The target was a phage tail protein from Alteromonadaceae, possibly a single domain of it. Its site consisted of an exposed stretch of strand, the loop following it and the nearby N-terminal segment. The binder was a 115-residue nanobody.

Target sequence: MKPLPKLYTNSHYPLTLIYKDKDGVPIDITGYTAKLVIRRSLYTTPEIEKTATIGGLDGEITFTVEPADTVDILEADVDAAKYLMGAVMTDTAGKTLTILQSQIEVRRNIVQS

Starting nanobody: EVQLVESGGGLVQTGDSLRLSCAASGSDEIFDAMAWFRQAPGKQRELVARVIKSGRLDYADFAKVRFTISRDTAKQTVYLQMSSLRPEDTAVYYCAVDLGVIRYWGQGTQVTVSS

A model of the two together, with the target as the first chain:
Amino acid sequence: MKPLPKLYTNSHYPLTLIYKDKDGVPIDITGYTAKLVIRRSLYTTPEIEKTATIGGLDGEITFTVEPADTVDILEADVDAAKYLMGAVMTDTAGKTLTILQSQIEVRRNIVQS
Amino acid sequence: EVQLVESGGGLVQTGDSLRLSCAASGSDEIFDAMAWFRQAPGKQRELVARVIKSGRLDYADFAKVRFTISRDTAKQTVYLQMSSLRPEDTAVYYCAVDLGVIRYWGQGTQVTVSS
Repeated sequence: MKPLPKLYTNSHYPLTLIYKDKDGVPIDITGYTAKLVIRRSLYTTPEIEKTATIGGLDGEITFTVEPADTVDILEADVDAAKYLMGAVMTDTAGKTLTILQSQIEVRRNIVQS
Repeated sequence: EVQLVESGGGLVQTGDSLRLSCAASGSDEIFDAMAWFRQAPGKQRELVARVIKSGRLDYADFAKVRFTISRDTAKQTVYLQMSSLRPEDTAVYYCAVDLGVIRYWGQGTQVTVSS
């Protein structure tokens, strides 16, 4: 599992994913789409869903979780919790590929306003 | 968490050389790639050079004669040697590393090349 930066509530969280070939060379993904989901469990409604900005030639997939997405994500009196984080990408032929299956720690921001 | 610290930027004159350094911390794994990007005011960020885990080097056309990327794996550090600098090289230079599918970005270091 690759380390992910912690997500602080009420803050911007940019996430950059790179789609690469077997040799680690980024692939041209012009025309693709991608979706990020953050959820408490596999059996609940996702707390966050985001659509990517696609970087094209450099295989770059950018998601930005915004302050409004996370202001109420944690339950009362909970300072931190682990969430599931996943991303899928859909190519121009409609084929869907999983590009991220991970966990992320969500922490309550000390700065709440 | 992976953190990147760029250094070596500054104000120089046309024709000068600069060496940028980027030290990565927060992971013991060998990065899949280490790279330099740049962004001039009002322009999109663009690749300058990249070194892949296998040792393959990729350069943008503008960089392949004048710039050299290198890596010190033991120090988790990537360098960009820039020579024959021109005013159009003026930009914020960003270090990036790829670990798995995730690209991590540095905060950037300003390079300014005066006439």

All structures and binding outcomes here were predicted by computation, and none was measured in an assay. Numbering runs sequentially along each chain rather than by an antibody scheme.

In the starting model, the binder's CDR3 lay along the target strand, with Val101 and Arg103 pairing backbone to backbone with target Ile18 and Thr16. CDR2 rested against target Val25 and Pro26. Each step was made on the baseline, the best design up to that point.

Step 1 introduced Asp98Glu into CDR3, and predicted binding improved. The aspartate had only grazed target Ile18 and Lys20, whereas the glutamate lay against Ile18 and formed a salt bridge with Lys20. One extra methylene apparently supplied the reach for both. Although binder Arg45 lost its salt bridge to target Glu60, this design became the baseline.

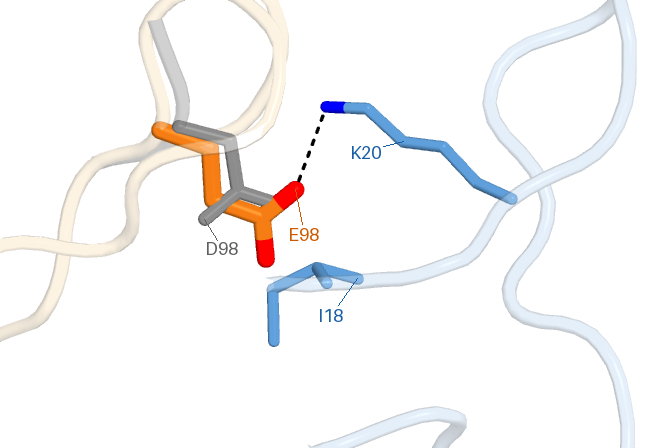
Asp98Glu beside target Ile18 and Lys20, with the old side chain gray, the new one orange and target residues blue. Throughout, dashed lines are the polar contacts of just the one model drawn; the text goes by what most predictions agree on, which may be fewer bonds.

Step 2 combined Arg50Tyr, Gly100Gln and Val101Tyr; the predicted effect was strongly unfavorable for binding. In the baseline, Arg50 had rested on target Pro26, while the backbones of Gly100 and Val101 bonded to target Lys20 and Ile18. The variant could not be placed reliably, and no single edit could be blamed.

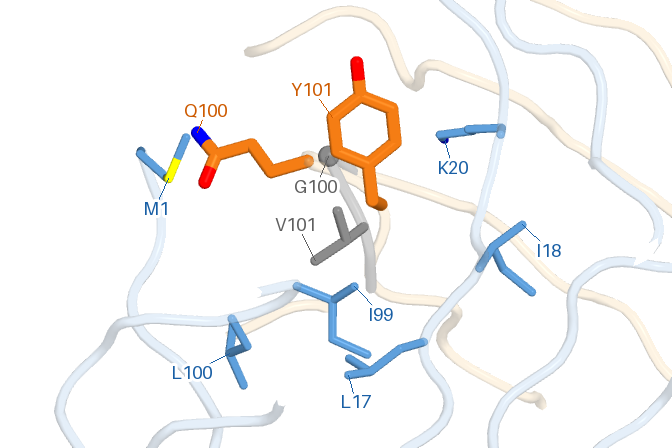
Val101Tyr and Gly100Gln, overlaid on the baseline pose, near target Leu17, Ile18 and Lys20.

Under Arg50Leu in step 3, predicted affinity fell sharply. This CDR2 edit left no dependable pose to inspect. Leucine is shorter than arginine and uncharged, so the result suggested that a hydrophobic group near target Pro26 was not enough.

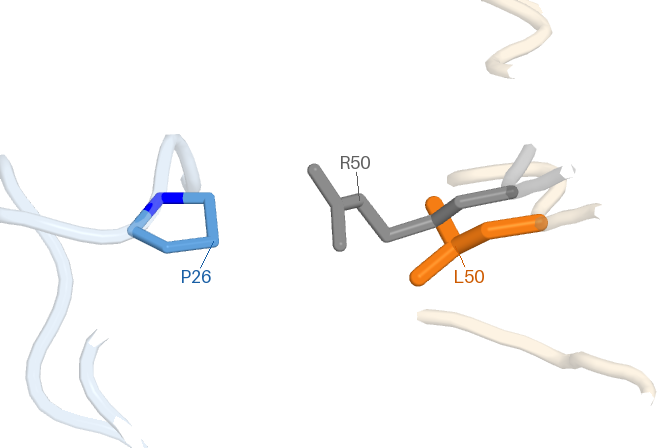
Arg50Leu beside target Pro26.

In step 4 the binder was changed by Arg50Tyr, Glu98Tyr and Val101Trp. What followed was a large impairment of predicted binding, with no clear placement on the target. Aromatic rings replaced the residues that had met target Pro26, Lys20 and Ile18. Added bulk and the loss of Lys20's acidic partner were both plausible causes.

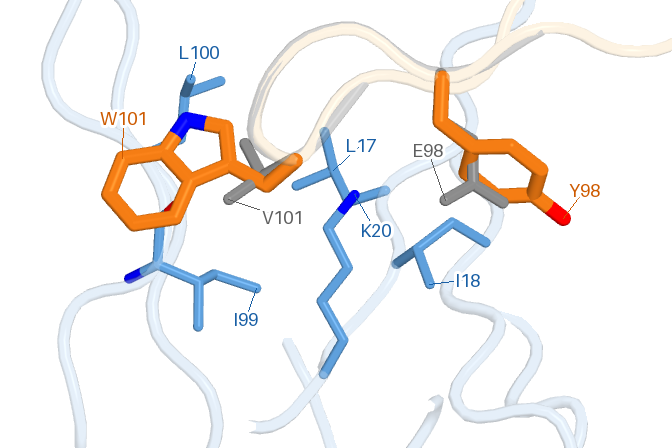
Val101Trp and Glu98Tyr, overlaid on the baseline pose, near target Leu17, Ile18 and Lys20.

When step 5 introduced Gly100Asp, Val101Gly and Tyr104Val into CDR3, predicted binding weakened. Asp100 lost the backbone hydrogen bond to target Lys20 and only brushed Met1 and Lys2, while Gly101 kept the pairing with target Ile18. Val104 found no lasting contact where tyrosine had lain on target Pro5, and binder Ile52 left target Val25. These losses could not be weighed separately.

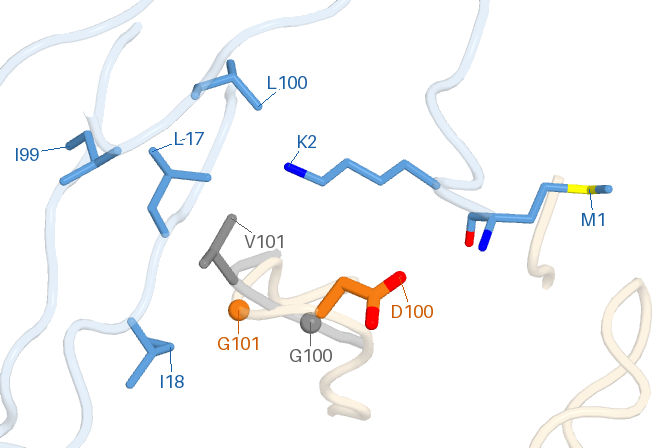
Val101Gly and Gly100Asp near target Met1, Lys2, Leu17 and Ile18.

Step 6 was Val101Ile alone; the predicted effect was roughly neutral. Isoleucine kept the backbone bond to target Ile18 and added contact with Leu17, and binder Glu29 regained a salt bridge to target Lys2 seen in the starting model. The additions brought no clear benefit, so the baseline kept valine.

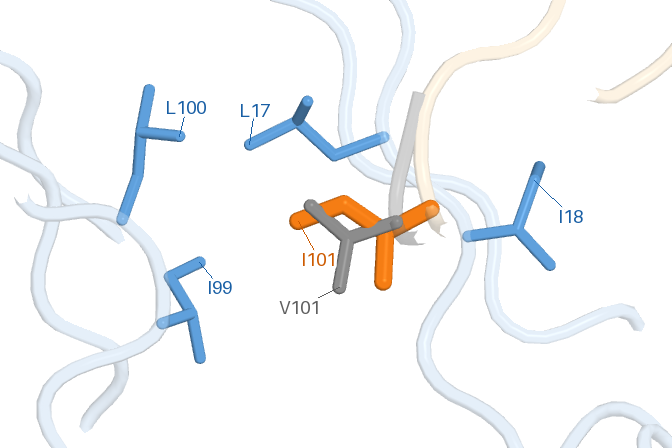
Val101Ile among target Leu17, Ile18, Ile99 and Leu100.

Under Ser27Trp, Val101Pro and Arg103Lys in step 7, predicted affinity moved upward. In CDR1, Trp27 lay on target Pro3, where serine had had no stable partner. Pro101 touched target Lys2 and kept the backbone bond to Ile18, which proline can accept through its carbonyl. Lys103 retained the pairing with target Thr16 and the salt bridge to Glu60, but gave up contact with Ile18.

Elsewhere, binder Leu99 reached target Pro3, and binder Ile52 left target Val25. Binder Arg50 gained a hydrogen bond to the backbone of target Gly24, while coming near the like charge of Lys20. All three edits entered the baseline, with their individual shares unresolved.

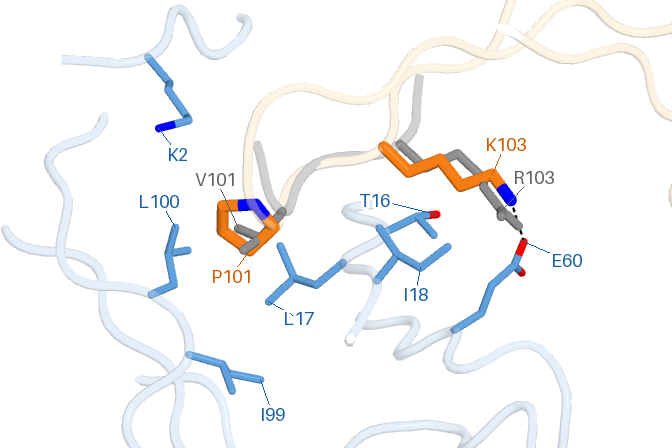
Arg103Lys and Val101Pro near target Lys2, Thr16, Ile18 and Glu60.

In step 8 the binder was changed by Glu98Phe, and predicted binding was severely impaired. No trustworthy pose emerged. A phenyl ring might suit target Ile18, but it could not replace the salt bridge to Lys20 and may have been too bulky.

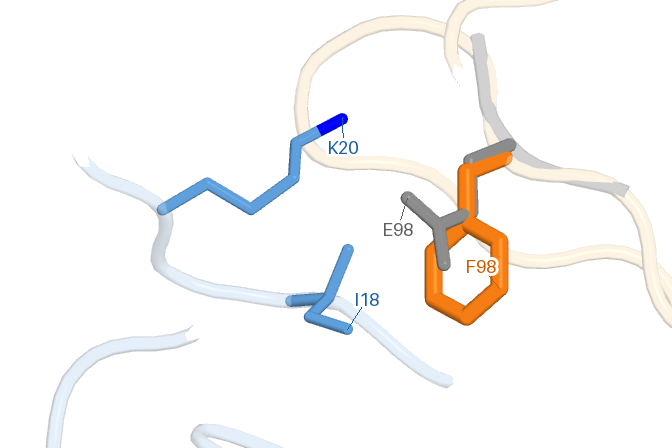
Glu98Phe, overlaid on the baseline pose, beside target Ile18 and Lys20.

When step 9 introduced the reversal Lys103Arg, predicted binding stayed about the same. Arginine kept the bonds to target Thr16 and Glu60 and added contact with Ile18, while target Lys2 exchanged a contact with binder Ile102 for one with Trp27. Either positive residue seemed to serve, so the gain in step 7 probably came from one or both of the other edits. Lysine stayed.

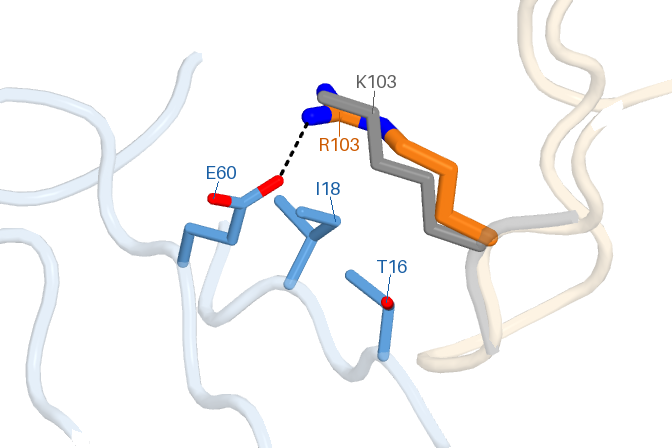
Lys103Arg beside target Thr16, Ile18 and Glu60.

Step 10 was Tyr104Trp; the computed effect on binding was highly unfavorable. In this baseline, tyrosine hydrogen-bonded to the backbone of target Pro3, a residue that tryptophan hardly reached. The neighboring binder Trp105 also lost its hydrogen bond to target Thr16, suggesting that the larger ring disturbed the end of CDR3.

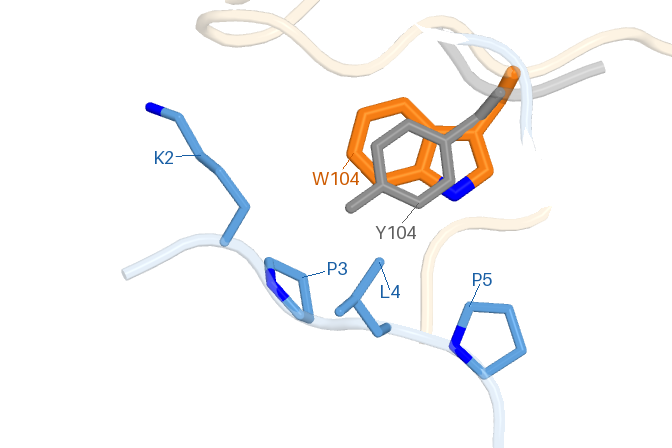
Tyr104Trp beside target Lys2, Pro3, Leu4 and Pro5.

Under Arg50Gly in step 11, predicted affinity dropped steeply, and the binder's placement became uncertain. Glycine had no side chain to reach the backbone of target Gly24 or cover Pro26. Any relief from repulsion by target Lys20 appeared too small to compensate.

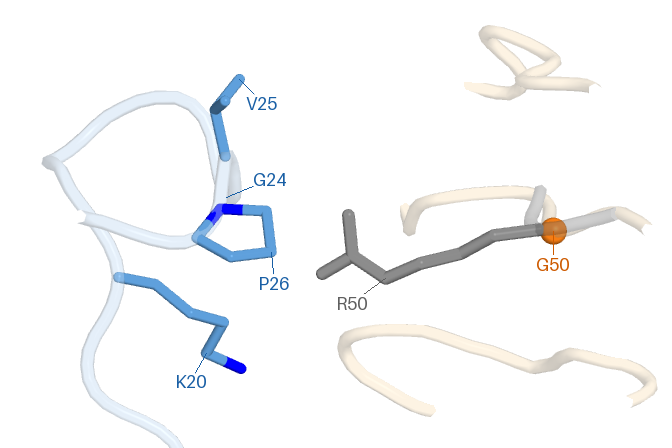
Arg50Gly, overlaid on the baseline pose, near target Lys20, Gly24, Val25 and Pro26.

In step 12 the binder was changed by Glu98Asp, which undid the first edit. A large loss of predicted binding followed, with no reliable pose. The charge was unchanged, so length again seemed necessary for reaching target Ile18 and Lys20. The contacts did not explain why the starting design had held a pose with aspartate.

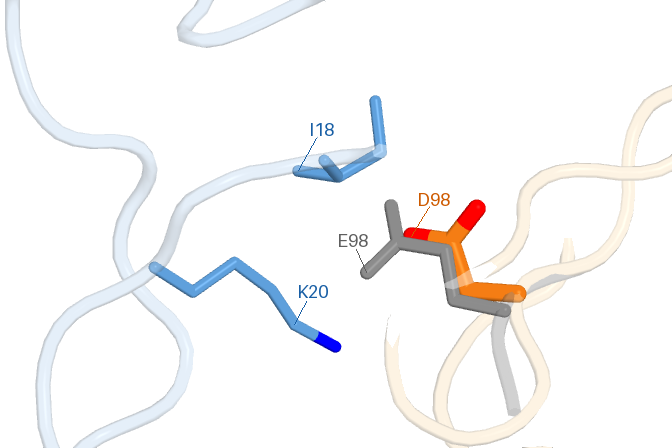
Glu98Asp beside target Ile18 and Lys20.

When step 13 introduced Gly100Arg, predicted binding weakened greatly. Glycine had offered just a backbone bond to target Lys20. Arginine lay against Lys20, bonded to the backbones of target Lys20 and Asp21, and used its own backbone to bond with target Lys2. However, binder Arg50 lost its hold on target Gly24 and Pro26, so the new contacts may have displaced more valuable ones.

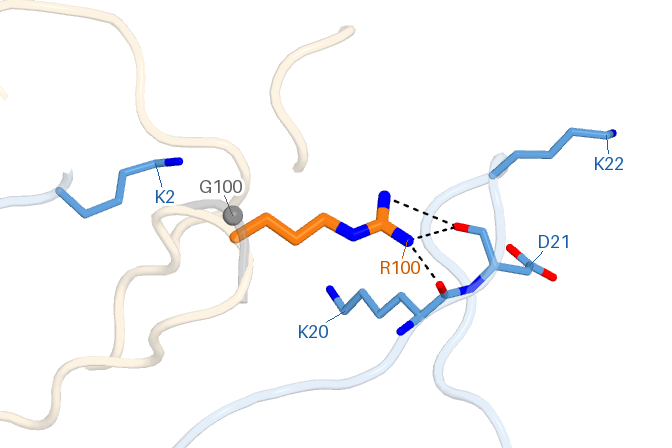
Gly100Arg among target Lys2, Lys20, Asp21 and Lys22.

Step 14 was Arg50Lys; the predicted effect was strongly unfavorable. Lysine kept the charge but lost the bond to target Gly24 and only skimmed Pro26. Binder Leu99 and Ile102 came away from target Pro3 and Lys2, respectively, although Trp27 gained contact with that lysine. Arginine's longer reach and flat, hydrogen-bonding guanidinium group seemed to matter beyond charge alone.

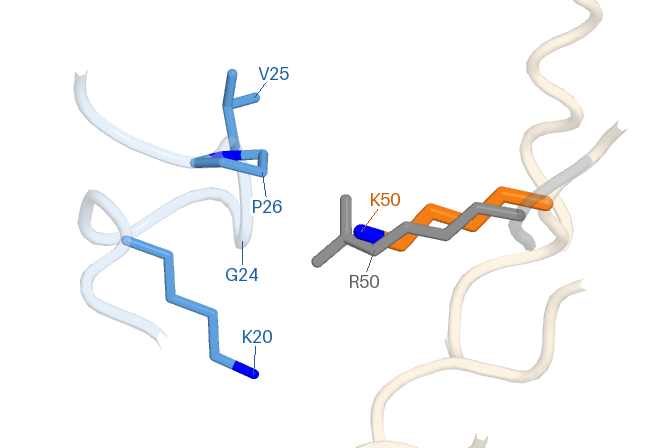
Arg50Lys near target Lys20, Gly24, Val25 and Pro26.

Under Arg50Asn, Ile52Pro and Lys103Arg in step 15, predicted affinity moved far downward. Neither new CDR2 residue held the target loop, which Arg50 had engaged and Ile52 had lightly touched. Arg103 kept the bonds to target Thr16 and Glu60, but binder Glu98 lost its packing against target Ile18, and binder Ile102 left target Lys2 and Leu100. Since Lys103Arg alone had been neutral, the CDR2 edits were the likelier cause.

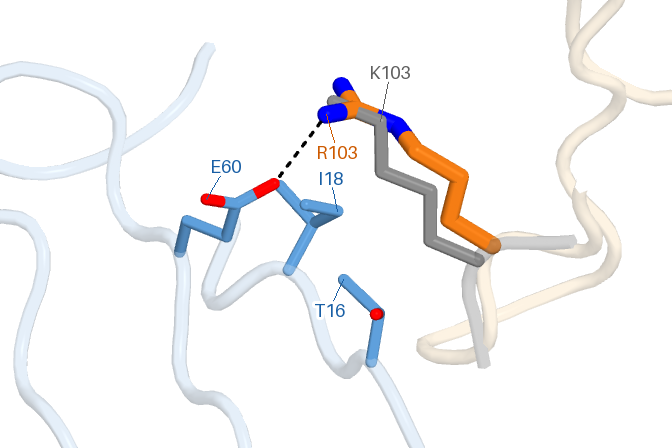
Lys103Arg with target Thr16, Ile18 and Glu60.

In step 16 the binder was changed by Tyr104Ile, and predicted binding was enhanced. Isoleucine traded the hydrogen bond to the backbone of target Pro3 for nonpolar contact with the same residue. Binder Glu1 and Val2 also formed backbone pairings with target Lys2 and Pro3. The more compact side chain may have let the two N-termini settle together. This design became the baseline.

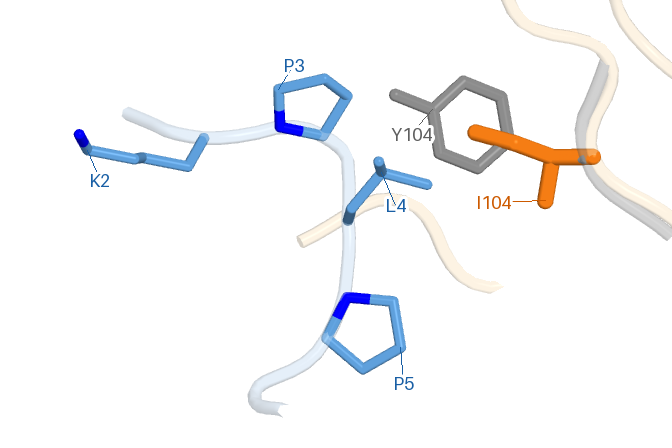
Tyr104Ile beside target Lys2, Pro3, Leu4 and Pro5.

When step 17 introduced Trp27Leu, predicted binding weakened. Tryptophan had spread across target Met1, Lys2 and Pro3, whereas leucine made no persistent contact, and binder Ile52 also came off target Gly24. The broad indole ring seemed to supply a surface that neither leucine nor the original serine could.

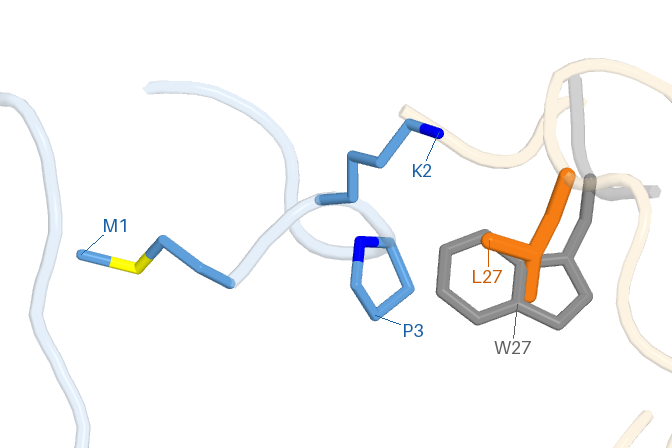
Trp27Leu beside target Met1, Lys2 and Pro3.

Step 18 combined Arg50Thr, Gly100Trp and Ile104Phe; the predicted effect was very unfavorable, and the pose was unresolved. The replaced residues had held the target loop at Gly24 and Pro26, bonded to Lys20 and covered Pro3. Earlier single edits made a shorter residue at 50 and bulkier ones at 100 and 104 all plausible causes.

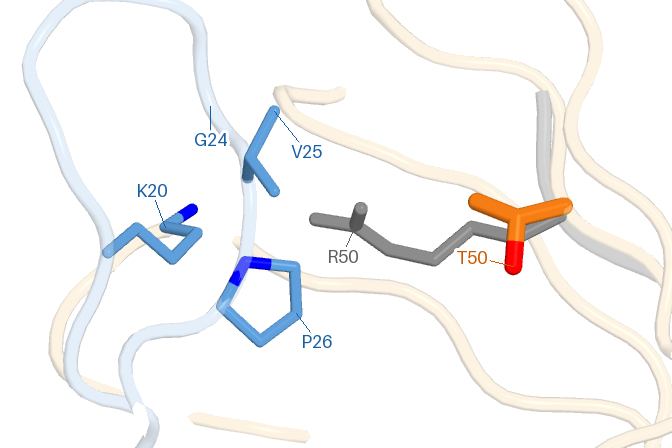
Arg50Thr, overlaid on the baseline pose, near target Lys20, Gly24, Val25 and Pro26.

The best design came from step 16 and carried Ser27Trp, Asp98Glu, Val101Pro, Arg103Lys and Tyr104Ile. It was predicted to bind far better than the starting nanobody, with a confidently modelled interface.

Final nanobody: EVQLVESGGGLVQTGDSLRLSCAASGWDEIFDAMAWFRQAPGKQRELVARVIKSGRLDYADFAKVRFTISRDTAKQTVYLQMSSLRPEDTAVYYCAVELGPIKIWGQGTQVTVSS

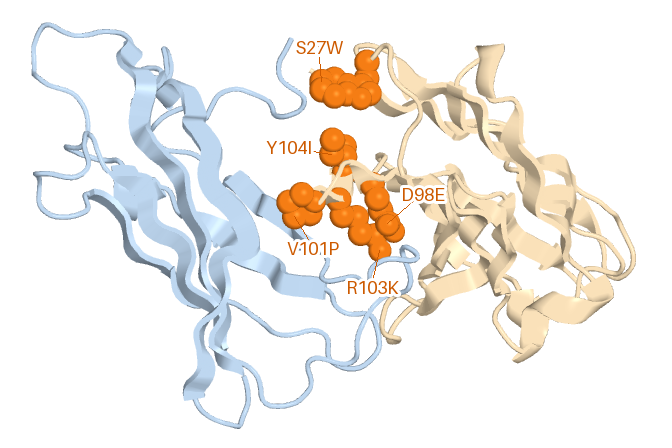
The final complex, with the target pale blue, the binder pale orange and side chains that differ from the start as orange spheres.

Overall, the predictions favored a CDR3 paired by its backbone with target Thr16 and Ile18, with a salt bridge on either side. That meant glutamate at binder position 98, long enough to reach target Lys20, and lysine or arginine at 103 for target Glu60. Binder position 101 accommodated valine, isoleucine or proline, while Ile102 met target Leu4 and Leu100, and Trp105 bonded to target Thr16. Against the target's N-terminus, the models preferred a broad tryptophan at binder position 27 and a compact, nonpolar isoleucine at 104. Against target Gly24 and Pro26, they preferred Arg50 to every replacement tried, even lysine. Besides replacing that arginine, the changes they disfavored in the binder were a shorter or aromatic residue at 98, the side chains tried in place of Gly100, leucine at 27 and tryptophan at 104.